# Self-Test: Reading a Nanobody Interface on a Nucleoid-Associated Protein

Target, a nucleoid-associated protein from Peptococcaceae: MLENLSGVIGDIQKVQEKLKQMTVEAGTEKGTVRVVLNGNQEIMEFYLDRDYLRKTPAEEIQNIIADVFGRAIKESKQMVKDEALKISNNLGLPNIPGLT

Starting binder, a nanobody, with residues counted straight along the chain: QVQLVESGGGLVQAGGSLRLSCVVSGSSFIPLIAGWYRQAPGKQRELVAAIASGGITDYVDSVKGRFTISKDNAKKTVYLQMNSLKPEDTADYFCNLIAVDGLFLTVWGQGTQVTVSS

In silico complex, binder last:
Amino acid sequence: MLENLSGVIGDIQKVQEKLKQMTVEAGTEKGTVRVVLNGNQEIMEFYLDRDYLRKTPAEEIQNIIADVFGRAIKESKQMVKDEALKISNNLGLPNIPGLT
Amino acid sequence: QVQLVESGGGLVQAGGSLRLSCVVSGSSFIPLIAGWYRQAPGKQRELVAAIASGGITDYVDSVKGRFTISKDNAKKTVYLQMNSLKPEDTADYFCNLIAVDGLFLTVWGQGTQVTVSS
């Protein structure tokens, strides 16, 4: 088995497990819509205020939900990228488009 | 989409040399480990050599001193220089990449055949 890379493979495995436990949150300022995703972009929580739903036009609700999920997904992807860059930096890896 | 295209395989006599190339295409991903695997008929695919993005390399014992893995970041290419080839090196050789593109992903090439005649 490859000896010199066992530590790197182990670090990748640890980051994969860590990301399952890490979360990001996005929502509206008033807390009427809120979502929590983990590093695998799985939905951990989704909250939609019932009074807000009742009193708000459907088109507005759709746009806000799309915005909140879009922001949460972007943050989750950034969190994965940040953790992967820590592995890359610990190995002295260069930054290049698509590789960094 | 991350894609891998291998080339450089062929028929060579024992003691000869070949250089395999694996061109990595795609954008918005972070490569972590690239490797070459091989699979002989009737056998399981085995790791031959690996290179981490920082340049750390490793080899299976049977190829140490004969094979060299390397990369060229500007060309997005991973190489396997195979010297002192033996008939037992005959196999399909596959490039592999472990990377991040929003999530962790593993990508395989389609393979390139190496046949070493005695």
């Amino acid at each position: 088995m490859l000896e010199n890379l066992s530590g790197v493979i182990g670090d990748i495995q640890k980051v994969q497990e860590k990301l399952k436990q890490m979360t990001v949150e996005a929502g509206t300022e008033k807390g009427t819509v809120r979502v929590v995703l983990n590093g695998n972009q799985e939905i951990m929580e989704f909250y939609l205020d019932r009074d807000y739903l009742r009193k708000t036009p459907a088109e507005e609700i759709q746009n806000i939900i799309a915005d909140v999920f879009g922001r949460a997904i972007k943050e989750s992807k950034q969190m994965v990228k940040d953790e992967a860059l820590k592995i890359s930096n610990n190995l002295g890896l260069p930054n290049i488009p698509g590789l960094t | 989409q991350v894609q891998l295209v291998e080339s450089g395989g062929g028929l060579v006599q024992a003691g000869g040399s070949l250089r395999l190339s694996c061109v990595v295409s795609g954008s918005s991903f972070i490569p972590l480990i690239a490797g070459w695997y091989r699979q002989a008929p009737g056998k399981q695919r085995e790791l031959v050599a690996a290179i981490a993005s920082g340049g750390i390399t490793d080899y299976v014992d049977s190829v140490k001193g004969r094979f060299t893995i390397s990369k060229d970041n500007a060309k997005k290419t991973v190489y396997l220089q195979m010297n002192s080839l033996k008939p037992e090196d005959t196999a399909d050789y596959f490039c592999n990449l472990i990377a991040v593109d929003g999530l962790f992903l593993t990508v395989w090439g389609q393979g390139t055949q190496v046949t070493v005649s005695s």

Nothing here was measured in a laboratory: the structures are computed models, and each effect is judged by how favorably a structure prediction model rates the interface.

## The tips of CDR1 and CDR3

Q: Explain whether the mutant with valine in place of Pro31 (CDR1) and aspartate in place of Gly102 (CDR3) gains or loses predicted affinity for the target compared with the starting design, which is the first incumbent.

A: Neither; predicted affinity is about the same, and the starting design remains the incumbent. The binder's Pro31 packs against the target's Leu99, whereas Val31 makes no steady contact. Asp102 keeps the backbone hydrogen bond that Gly102 makes to the target's Gln41 and adds a salt bridge to the target's Lys77. Elsewhere, the binder's Asp58 loses its hydrogen bonds to the backbone of the target's Glu3 and Asn4. The new charge pairing may simply offset what is lost.

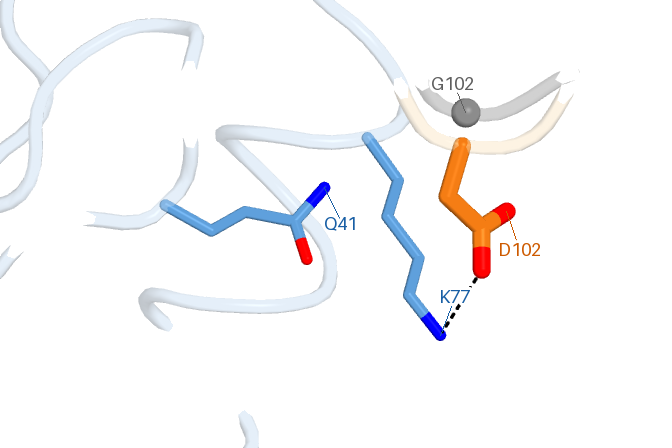
Aspartate in place of Gly102, with the target's Gln41 and Lys77; old side chain gray, new one orange, target residues blue. Here and below, any dashes link polar atoms that lie close in one sampled model; only those that persist from model to model count as bonds in the text.

Q: Is it true, as my colleague thinks, that the mutant with histidine in place of Ile98 and asparagine in place of Leu103, both in CDR3, is predicted to bind the target more poorly than the incumbent?

A: No, it is predicted to bind more strongly, and it becomes the new incumbent. Ile98 has no steady target contact, but His98 packs on the target's Ile9 and Ile12. Leu103 lies against the target's Asn40 and Gln41; Asn103 instead forms a hydrogen bond to Gln41. A polar side chain plausibly suits polar Gln41 better, though the two edits arrive together and their shares cannot be separated.

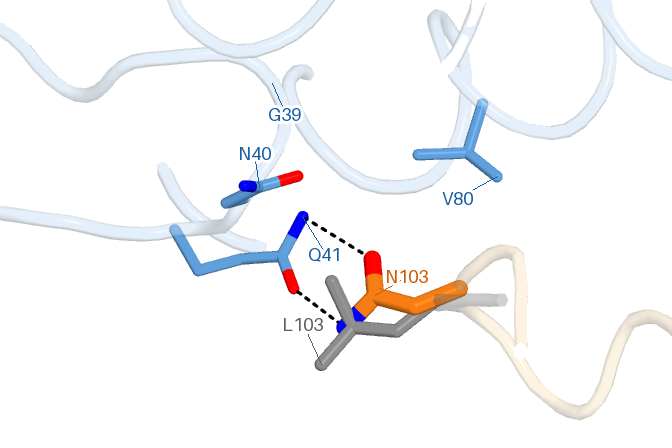
Asparagine in place of Leu103, with the target's Gly39, Asn40, Gln41 and Val80.

## The CDR2 edge, positions 56 and 58

Q: Does the mutant with serine in place of Ile56 and proline in place of Asp58 retain less predicted affinity for the target than the incumbent?

A: Yes, it is predicted to retain less, so the incumbent stays. Ile56 only grazes the target's Leu5 and Leu91, and Ser56 gains a hydrogen bond to the target's Asn4. Asp58 packs on Leu5 and hydrogen-bonds to its backbone; Pro58 packs on Leu2 and Leu5 without that bond, presumably because its side chain has no polar group to offer. The binding pose also shifts, and the binder's Phe104 loses contacts with the target's Val15, Glu83 and Ala84.

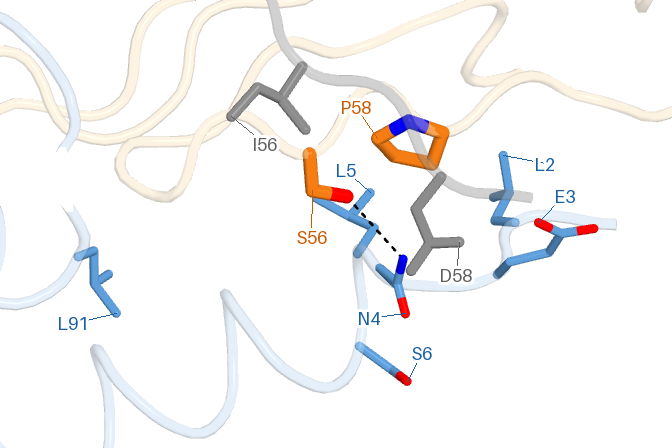
Serine in place of Ile56 and proline in place of Asp58, with the target's Leu2, Glu3, Asn4, Leu5, Ser6 and Leu91.

Q: Is the mutant with arginine in place of Ile56 and glutamate in place of Asp58 likely to be stickier toward the target than the incumbent?

A: Yes, it is predicted to be stickier, and it becomes the new incumbent. In place of Ile56's faint touches, Arg56 packs on the target's Leu2 and Leu5 and hydrogen-bonds to the backbone of Glu3. Glu58 keeps Asp58's hydrogen bond to the backbone of Leu5 and its packing there, and adds contact with Asn4. Longer polar side chains may reach this edge better, but the pair was tried as one.

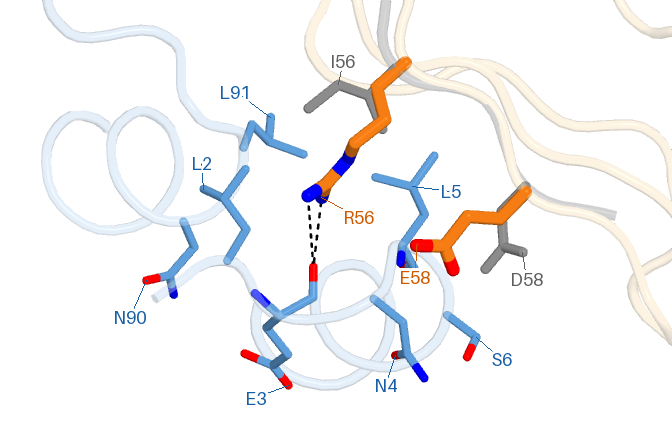
Arginine in place of Ile56 and glutamate in place of Asp58, with the target's Leu2, Glu3, Asn4, Leu5, Ser6, Asn90 and Leu91.

## Around the target's hydrophobic helices

Q: Had the designers chosen asparagine in place of Gly54 (CDR2) and leucine in place of Phe104 (CDR3), would the binder be expected to hold the target more firmly than the incumbent does?

A: No, about as firmly as before by prediction, and the incumbent stays. Asn54 packs on the target's Leu93, which Gly54 only grazes. Phe104 is buried among the target's Val15, Gln16, Leu19, Val80, Glu83, Ala84 and Ile87. Leu104 keeps the first three, picks up Ile12 and a backbone hydrogen bond to Gln16, and gives up the rest. Leucine is smaller but still nonpolar, which may be why the change is tolerated.

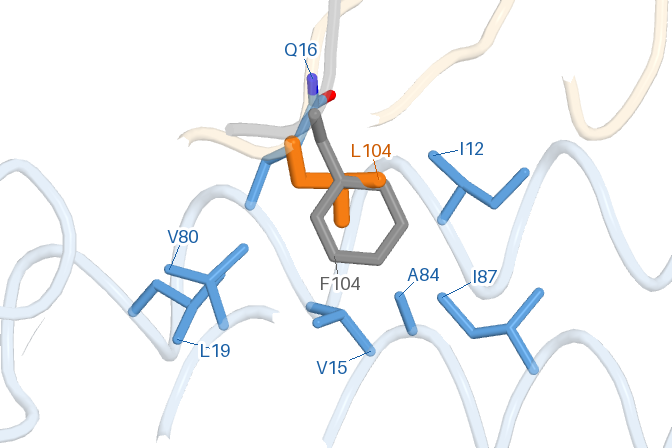
Leucine in place of Phe104, with the target's Ile12, Val15, Gln16, Leu19, Val80, Ala84 and Ile87.

Q: Explain whether the mutant with methionine in place of Ser53 (CDR2) and asparagine in place of Leu105 (CDR3) gains or loses predicted affinity compared with the incumbent.

A: It loses predicted affinity, and the incumbent stays. Ser53 grazes the target's Leu93 and Leu105 grazes its Gln16; neither replacement makes a steady contact. The pose shifts too: the binder's Ala50 trades the target's Leu5 for Ile9, while Leu47 and Ala52 lose contacts with Ser6 and Leu5. Contacts this small do not clearly account for the drop.

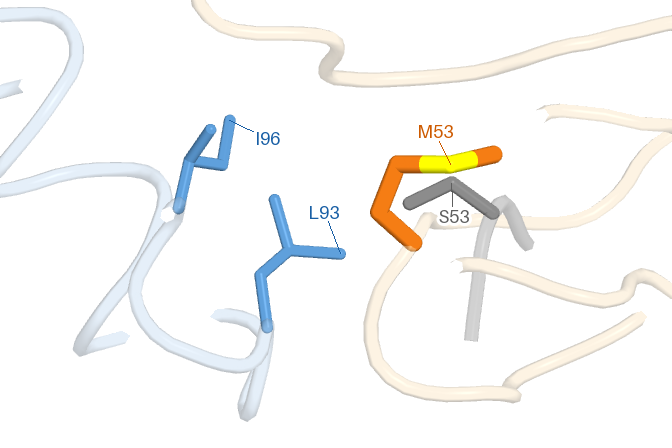
Methionine in place of Ser53, with the target's Leu93 and Ile96.

Q: Is it true, as my colleague thinks, that the mutant with serine in place of Ile33 (CDR1) and alanine in place of Ser53 (CDR2) is predicted to bind more poorly than the incumbent?

A: No, predicted binding is comparable, and the incumbent stays. Ile33 packs on the target's Val8, Ile9 and Leu91, while Ser33 touches only Ile12. Ala53 grazes Leu93 just as Ser53 does. As the pose shifts, the binder's Ile30 gains contacts with the target's Lys81, Ala84 and Leu85, which may make up for the smaller side chain at 33.

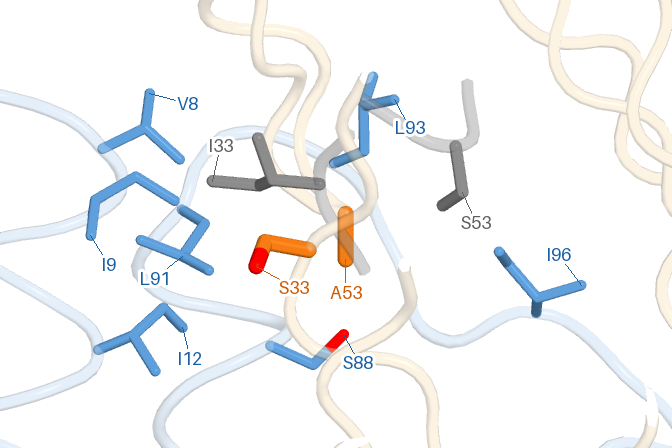
Serine in place of Ile33 and alanine in place of Ser53, with the target's Val8, Ile9, Ile12, Ser88, Leu91, Leu93 and Ile96.

## CDR3 and its polar anchor

Q: Does the mutant with glycine in place of Asn103 and leucine in place of Thr106, both in CDR3, retain less predicted affinity than the incumbent?

A: Yes, far less by prediction, and the incumbent stays. Asn103 hydrogen-bonds to the target's Gln41; Gly103, with no side chain to do so, merely brushes Gln41 and Val80. At position 106 one faint touch replaces another, Gln16 giving way to Gln13. The lost hydrogen bond is a likely contributor, although new hydrogen bonds from the binder's Glu58 and Asp61 to the backbone of the target's Glu3 and Met1 make so large a fall hard to explain fully.

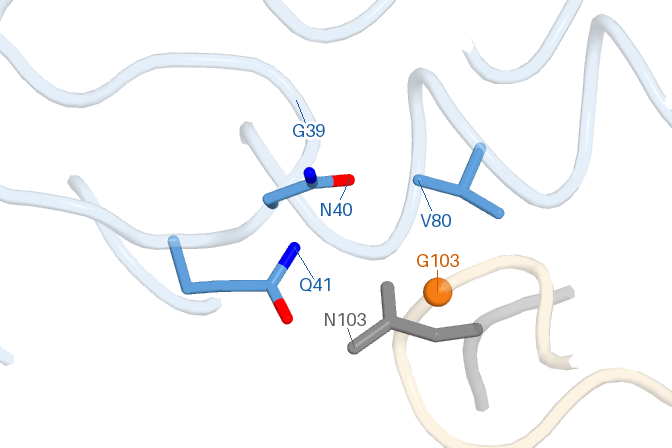
Glycine in place of Asn103, with the target's Gly39, Asn40, Gln41 and Val80.

Q: Is the mutant with leucine in place of Arg56 (CDR2) and leucine in place of Asn103 (CDR3) likely to be stickier toward the target than the incumbent?

A: No, it is predicted to be less sticky, and the incumbent stays. Arg56 packs on the target's Leu2 and Leu5 and hydrogen-bonds to the backbone of Glu3; Leu56 only skims Leu5. Leu103 packs on Asn40 and Gln41 but lacks Asn103's hydrogen bond to Gln41. Both edits remove polar side chains that have polar partners, a plausible reason for the loss, with no way to divide the blame.

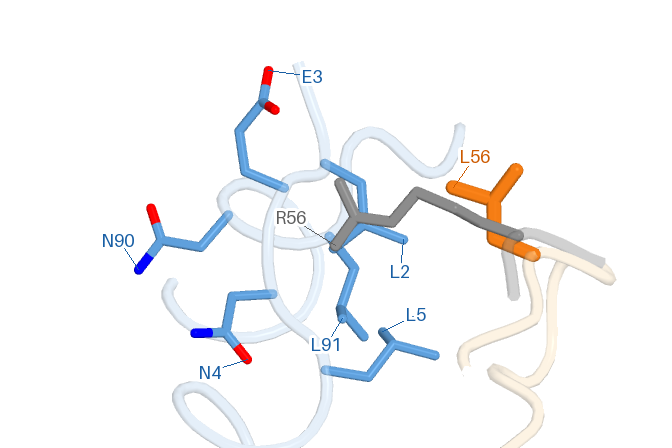
Leucine in place of Arg56, with the target's Leu2, Glu3, Asn4, Leu5, Asn90 and Leu91.

Q: Had the designers chosen proline in place of Val100 and valine in place of Leu105, both in CDR3, would the binder be expected to hold the target more firmly than the incumbent does?

A: No, much less firmly by prediction, and the incumbent stays. Yet Pro100 packs on the target's Ala84 and Leu99, which Val100 only grazes, and Val105 skims Gln16 as Leu105 does. The contacts do not explain the result. Proline's rigidity may disturb the loop, but that is only a guess.

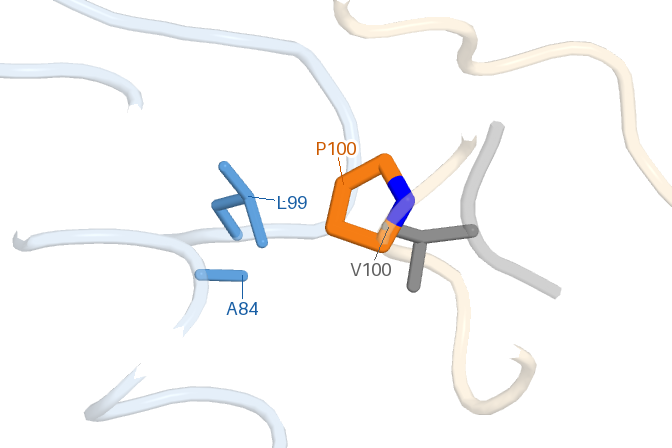
Proline in place of Val100, with the target's Ala84 and Leu99.

## CDR1 and CDR2 against the helices

Q: Explain whether the mutant with phenylalanine in place of Leu32 (CDR1) and leucine in place of Ala52 (CDR2) gains or loses predicted affinity compared with the incumbent.

A: It loses predicted affinity by a wide margin, and the incumbent stays. Phe32 packs on the target's Ile12, Ala84 and Ile87, where Leu32 has only Leu91. Leu52 packs on Val8, where Ala52 sits on Leu5. The larger side chains may force the accompanying shift in pose, in which the binder's Ile33 loses the target's Ile9 and Leu91 and Leu47 loses Ser6. More contact at the edited positions does not guarantee a better interface.

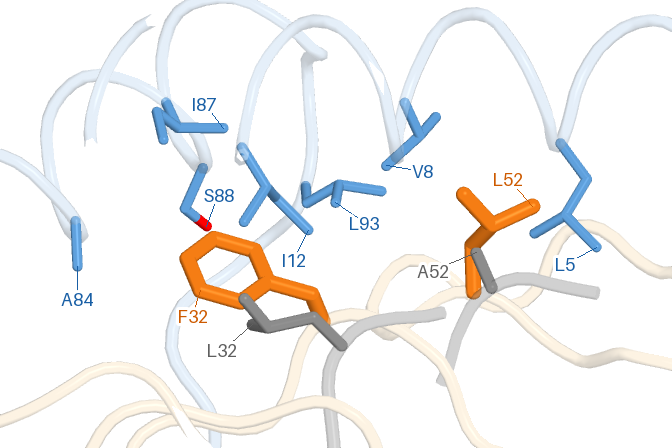
Phenylalanine in place of Leu32 and leucine in place of Ala52, with the target's Leu5, Val8, Ile12, Ala84, Ile87, Ser88 and Leu93.

## CDR2 position 59 and the CDR3 center

Q: Is it true, as my colleague thinks, that the mutant with methionine in place of Tyr59 (CDR2) and tryptophan in place of Val100 (CDR3) is predicted to bind more poorly than the incumbent?

A: No, it is predicted to bind more strongly, and it becomes the new incumbent. Tyr59 has no steady target contact, and Met59 only grazes the target's Met1 and Leu2. Val100 barely meets Ala84 and Leu99, whereas Trp100 packs on Val80, Ala84 and Ile96. The large aromatic side chain plausibly covers more of this nonpolar surface, though the edit at 59 came with it.

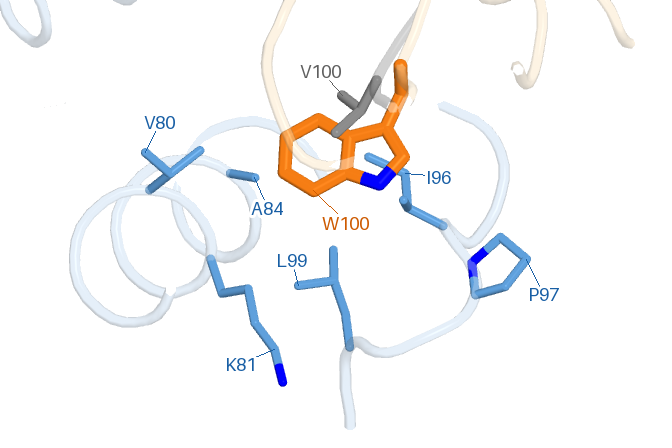
Tryptophan in place of Val100, with the target's Val80, Lys81, Ala84, Ile96, Pro97 and Leu99.

Q: Does the mutant with glycine in place of Arg56 (CDR2) and aspartate in place of Asn103 (CDR3) retain less predicted affinity than the incumbent?

A: Yes, far less by prediction, and the incumbent stays. In this incumbent Arg56 only grazes the target's Asn4 and Leu5, while Asn103 hydrogen-bonds to Gln41. The model does not place either replacement reliably against the target, so no new contacts can be read. Glycine has no side chain with which to replace arginine's reach, which may contribute.

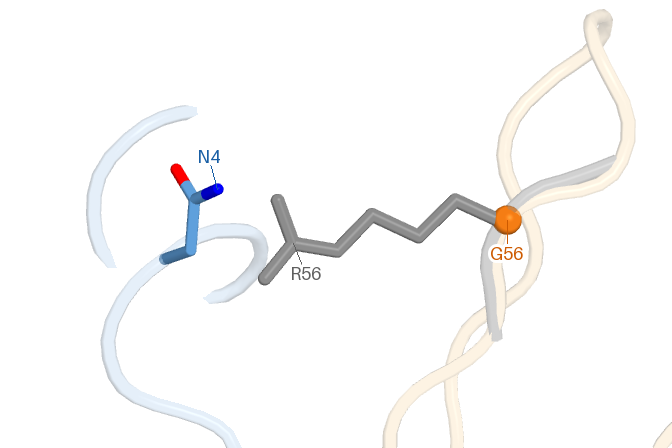
Glycine in place of Arg56, the mutant laid onto the earlier design's pose, with the target's Asn4.

## The CDR3 core

Q: Is the mutant with phenylalanine in place of His98 and leucine in place of Asn103, both in CDR3, likely to be stickier toward the target than the incumbent?

A: No, it is predicted to be much less sticky, and the incumbent stays. Phe98 keeps His98's packing on the target's Ile9 and Ile12 and adds Gln13. Leu103 packs on Val80 but gives up Asn103's hydrogen bond to Gln41, and the binder's Phe104 loses Leu19. Losing the polar pairing at 103 may matter, but the edits were not tested apart.

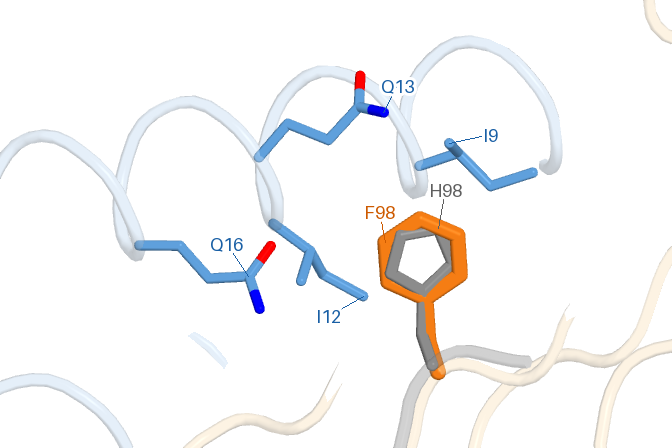
Phenylalanine in place of His98, with the target's Ile9, Ile12, Gln13 and Gln16.

Q: Had the designers chosen valine in place of Trp100 and leucine in place of Asn103, both in CDR3, would the binder be expected to hold the target more firmly than the incumbent does?

A: No, far less firmly by prediction, and the incumbent stays. Trp100 packs on the target's Val80, Ala84 and Ile96; Val100 only skims the first two, as expected of a smaller side chain. Leu103 rests on Asn40 and Gln41 without Asn103's hydrogen bond. New contacts from the binder's Phe104 to the target's Val80 and Glu83 do not rescue the prediction.

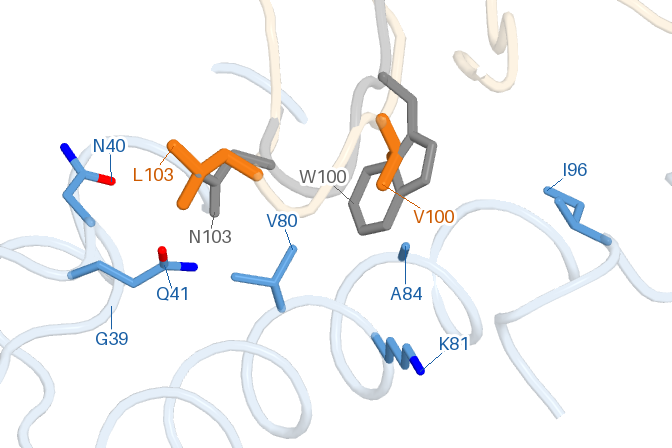
Valine in place of Trp100 and leucine in place of Asn103, with the target's Gly39, Asn40, Gln41, Val80, Lys81, Ala84 and Ile96.

Q: Explain whether the mutant with serine in place of Phe104 and serine in place of Leu105, both in CDR3, gains or loses predicted affinity compared with the incumbent.

A: It loses a great deal of predicted affinity, and the incumbent stays. Phe104 packs on the target's Val15, Gln16, Leu19, Ala84 and Ile87 and makes a backbone hydrogen bond to Gln16; Leu105 only brushes Gln16. The model finds no dependable placement for the two serines. A small polar side chain is probably a poor filler for the nonpolar pocket around Phe104.

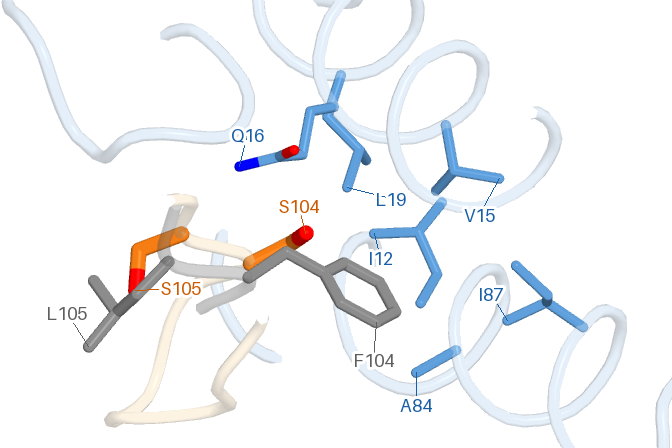
Serine in place of Phe104 and of Leu105, the mutant laid onto the earlier design's pose, with the target's Ile12, Val15, Gln16, Leu19, Ala84 and Ile87.

## CDR2 position 53 and the ends of CDR3

Q: Is it true, as my colleague thinks, that the mutant with tyrosine in place of Ser53 (CDR2) and tyrosine in place of Leu105 (CDR3) is predicted to bind more poorly than the incumbent?

A: Yes, your colleague is right: predicted binding is far poorer, and the incumbent stays. The edited residues themselves change little, Tyr53 grazing the target's Leu93 instead of Pro94 and Tyr105 still brushing Gln16. The losses lie elsewhere: the binder's Asn103 drops its hydrogen bond to Gln41, Trp100 leaves Ile96 and Leu47 leaves Ser6. Two bulky side chains may be disturbing their neighbors.

Q: Does the mutant with phenylalanine in place of His98 and histidine in place of Phe104, both in CDR3, retain less predicted affinity than the incumbent?

A: Yes, far less by prediction, and the incumbent stays. His98 packs on the target's Ile9 and Ile12, and Phe104 fills the site lined by Val15, Gln16, Leu19, Ala84 and Ile87. With the two exchanged, the model gives no trustworthy placement for either. Histidine is more polar than phenylalanine, so it may suit the nonpolar site at 104 less well.

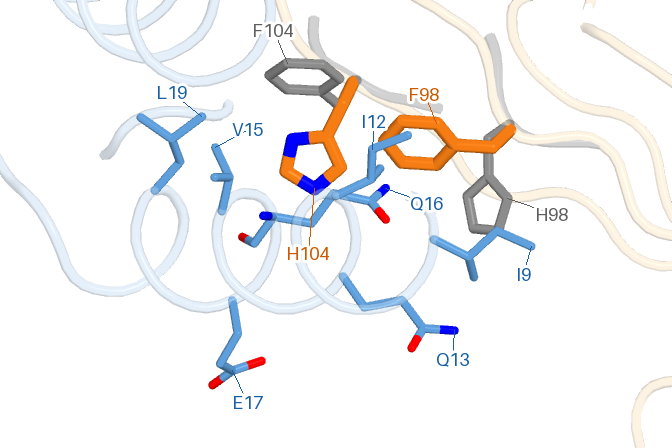
Phenylalanine in place of His98 and histidine in place of Phe104, the mutant laid onto the earlier design's pose, with the target's Ile9, Ile12, Gln13, Val15, Gln16, Glu17 and Leu19.

Q: Is the mutant with isoleucine in place of Leu32 (CDR1) and isoleucine in place of Thr106 (CDR3) likely to be stickier toward the target than the incumbent?

A: No, it is predicted to be less sticky, and the incumbent stays. Leu32 packs on the target's Ile96, while Ile32 only skims Ile96 and Ile12. Thr106 hydrogen-bonds to Gln16; Ile106 packs there instead, its nonpolar side chain being unable to form that bond, which may explain part of the loss. The binder's His98 also loses Ile12, and Phe104 swaps Leu19 for Ile12.

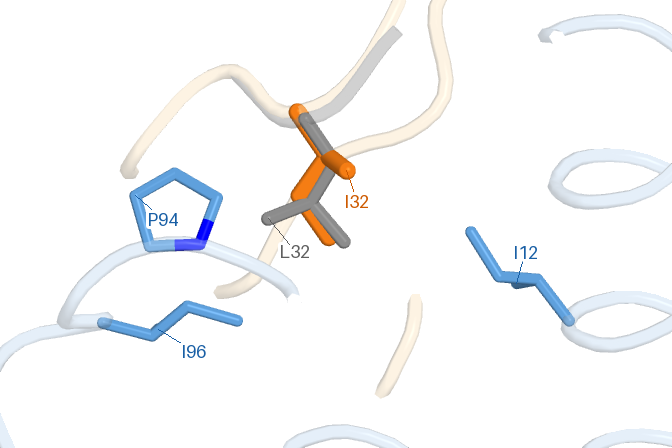
Isoleucine in place of Leu32, with the target's Ile12, Pro94 and Ile96.

## The best design

The last incumbent, with arginine at 56, glutamate at 58, methionine at 59, histidine at 98, tryptophan at 100 and asparagine at 103, is the overall best. It is predicted to bind far better than the starting design, though the model is only moderately confident in its interface.

Best design: QVQLVESGGGLVQAGGSLRLSCVVSGSSFIPLIAGWYRQAPGKQRELVAAIASGGRTEMVDSVKGRFTISKDNAKKTVYLQMNSLKPEDTADYFCNLHAWDGNFLTVWGQGTQVTVSS

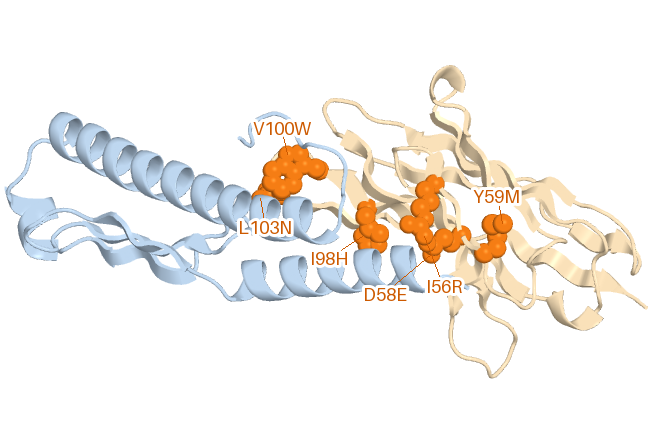
The whole final complex, target pale blue and binder pale orange, with the side chains that differ from the start as orange spheres.

## What this target wants from a binder

The predictions favor a CDR3 that sets nonpolar bulk against the target's helices. Position 104 wants a large nonpolar side chain: phenylalanine serves, leucine is tolerated, and serine and histidine appear only in mutants that fall far. Position 100 seems to want tryptophan, since the mutants with proline or a return to valine do much worse, though each carries a second edit.

Beside that bulk sits a polar anchor. Asparagine at 103 faces the target's Gln41, and every mutant that replaces it, with glycine, leucine or aspartate, is predicted to lose, always alongside another edit. Histidine at 98 suits Ile9 and Ile12; phenylalanine there appears only in losing pairs.

At the CDR2 edge, arginine at 56 and glutamate at 58 are favored together, near the target's Leu2 to Leu5. Glutamate's hydrogen bonds to the backbone there look useful, while the arginine's own contacts vary between models.

Best avoided, with the same caution about paired edits, are bulkier side chains at 52 and 53, nonpolar replacements for Thr106, and changes at Leu32 or Leu105. Positions 31, 33, 54 and 102 look more forgiving, each having accepted an edit with little predicted change.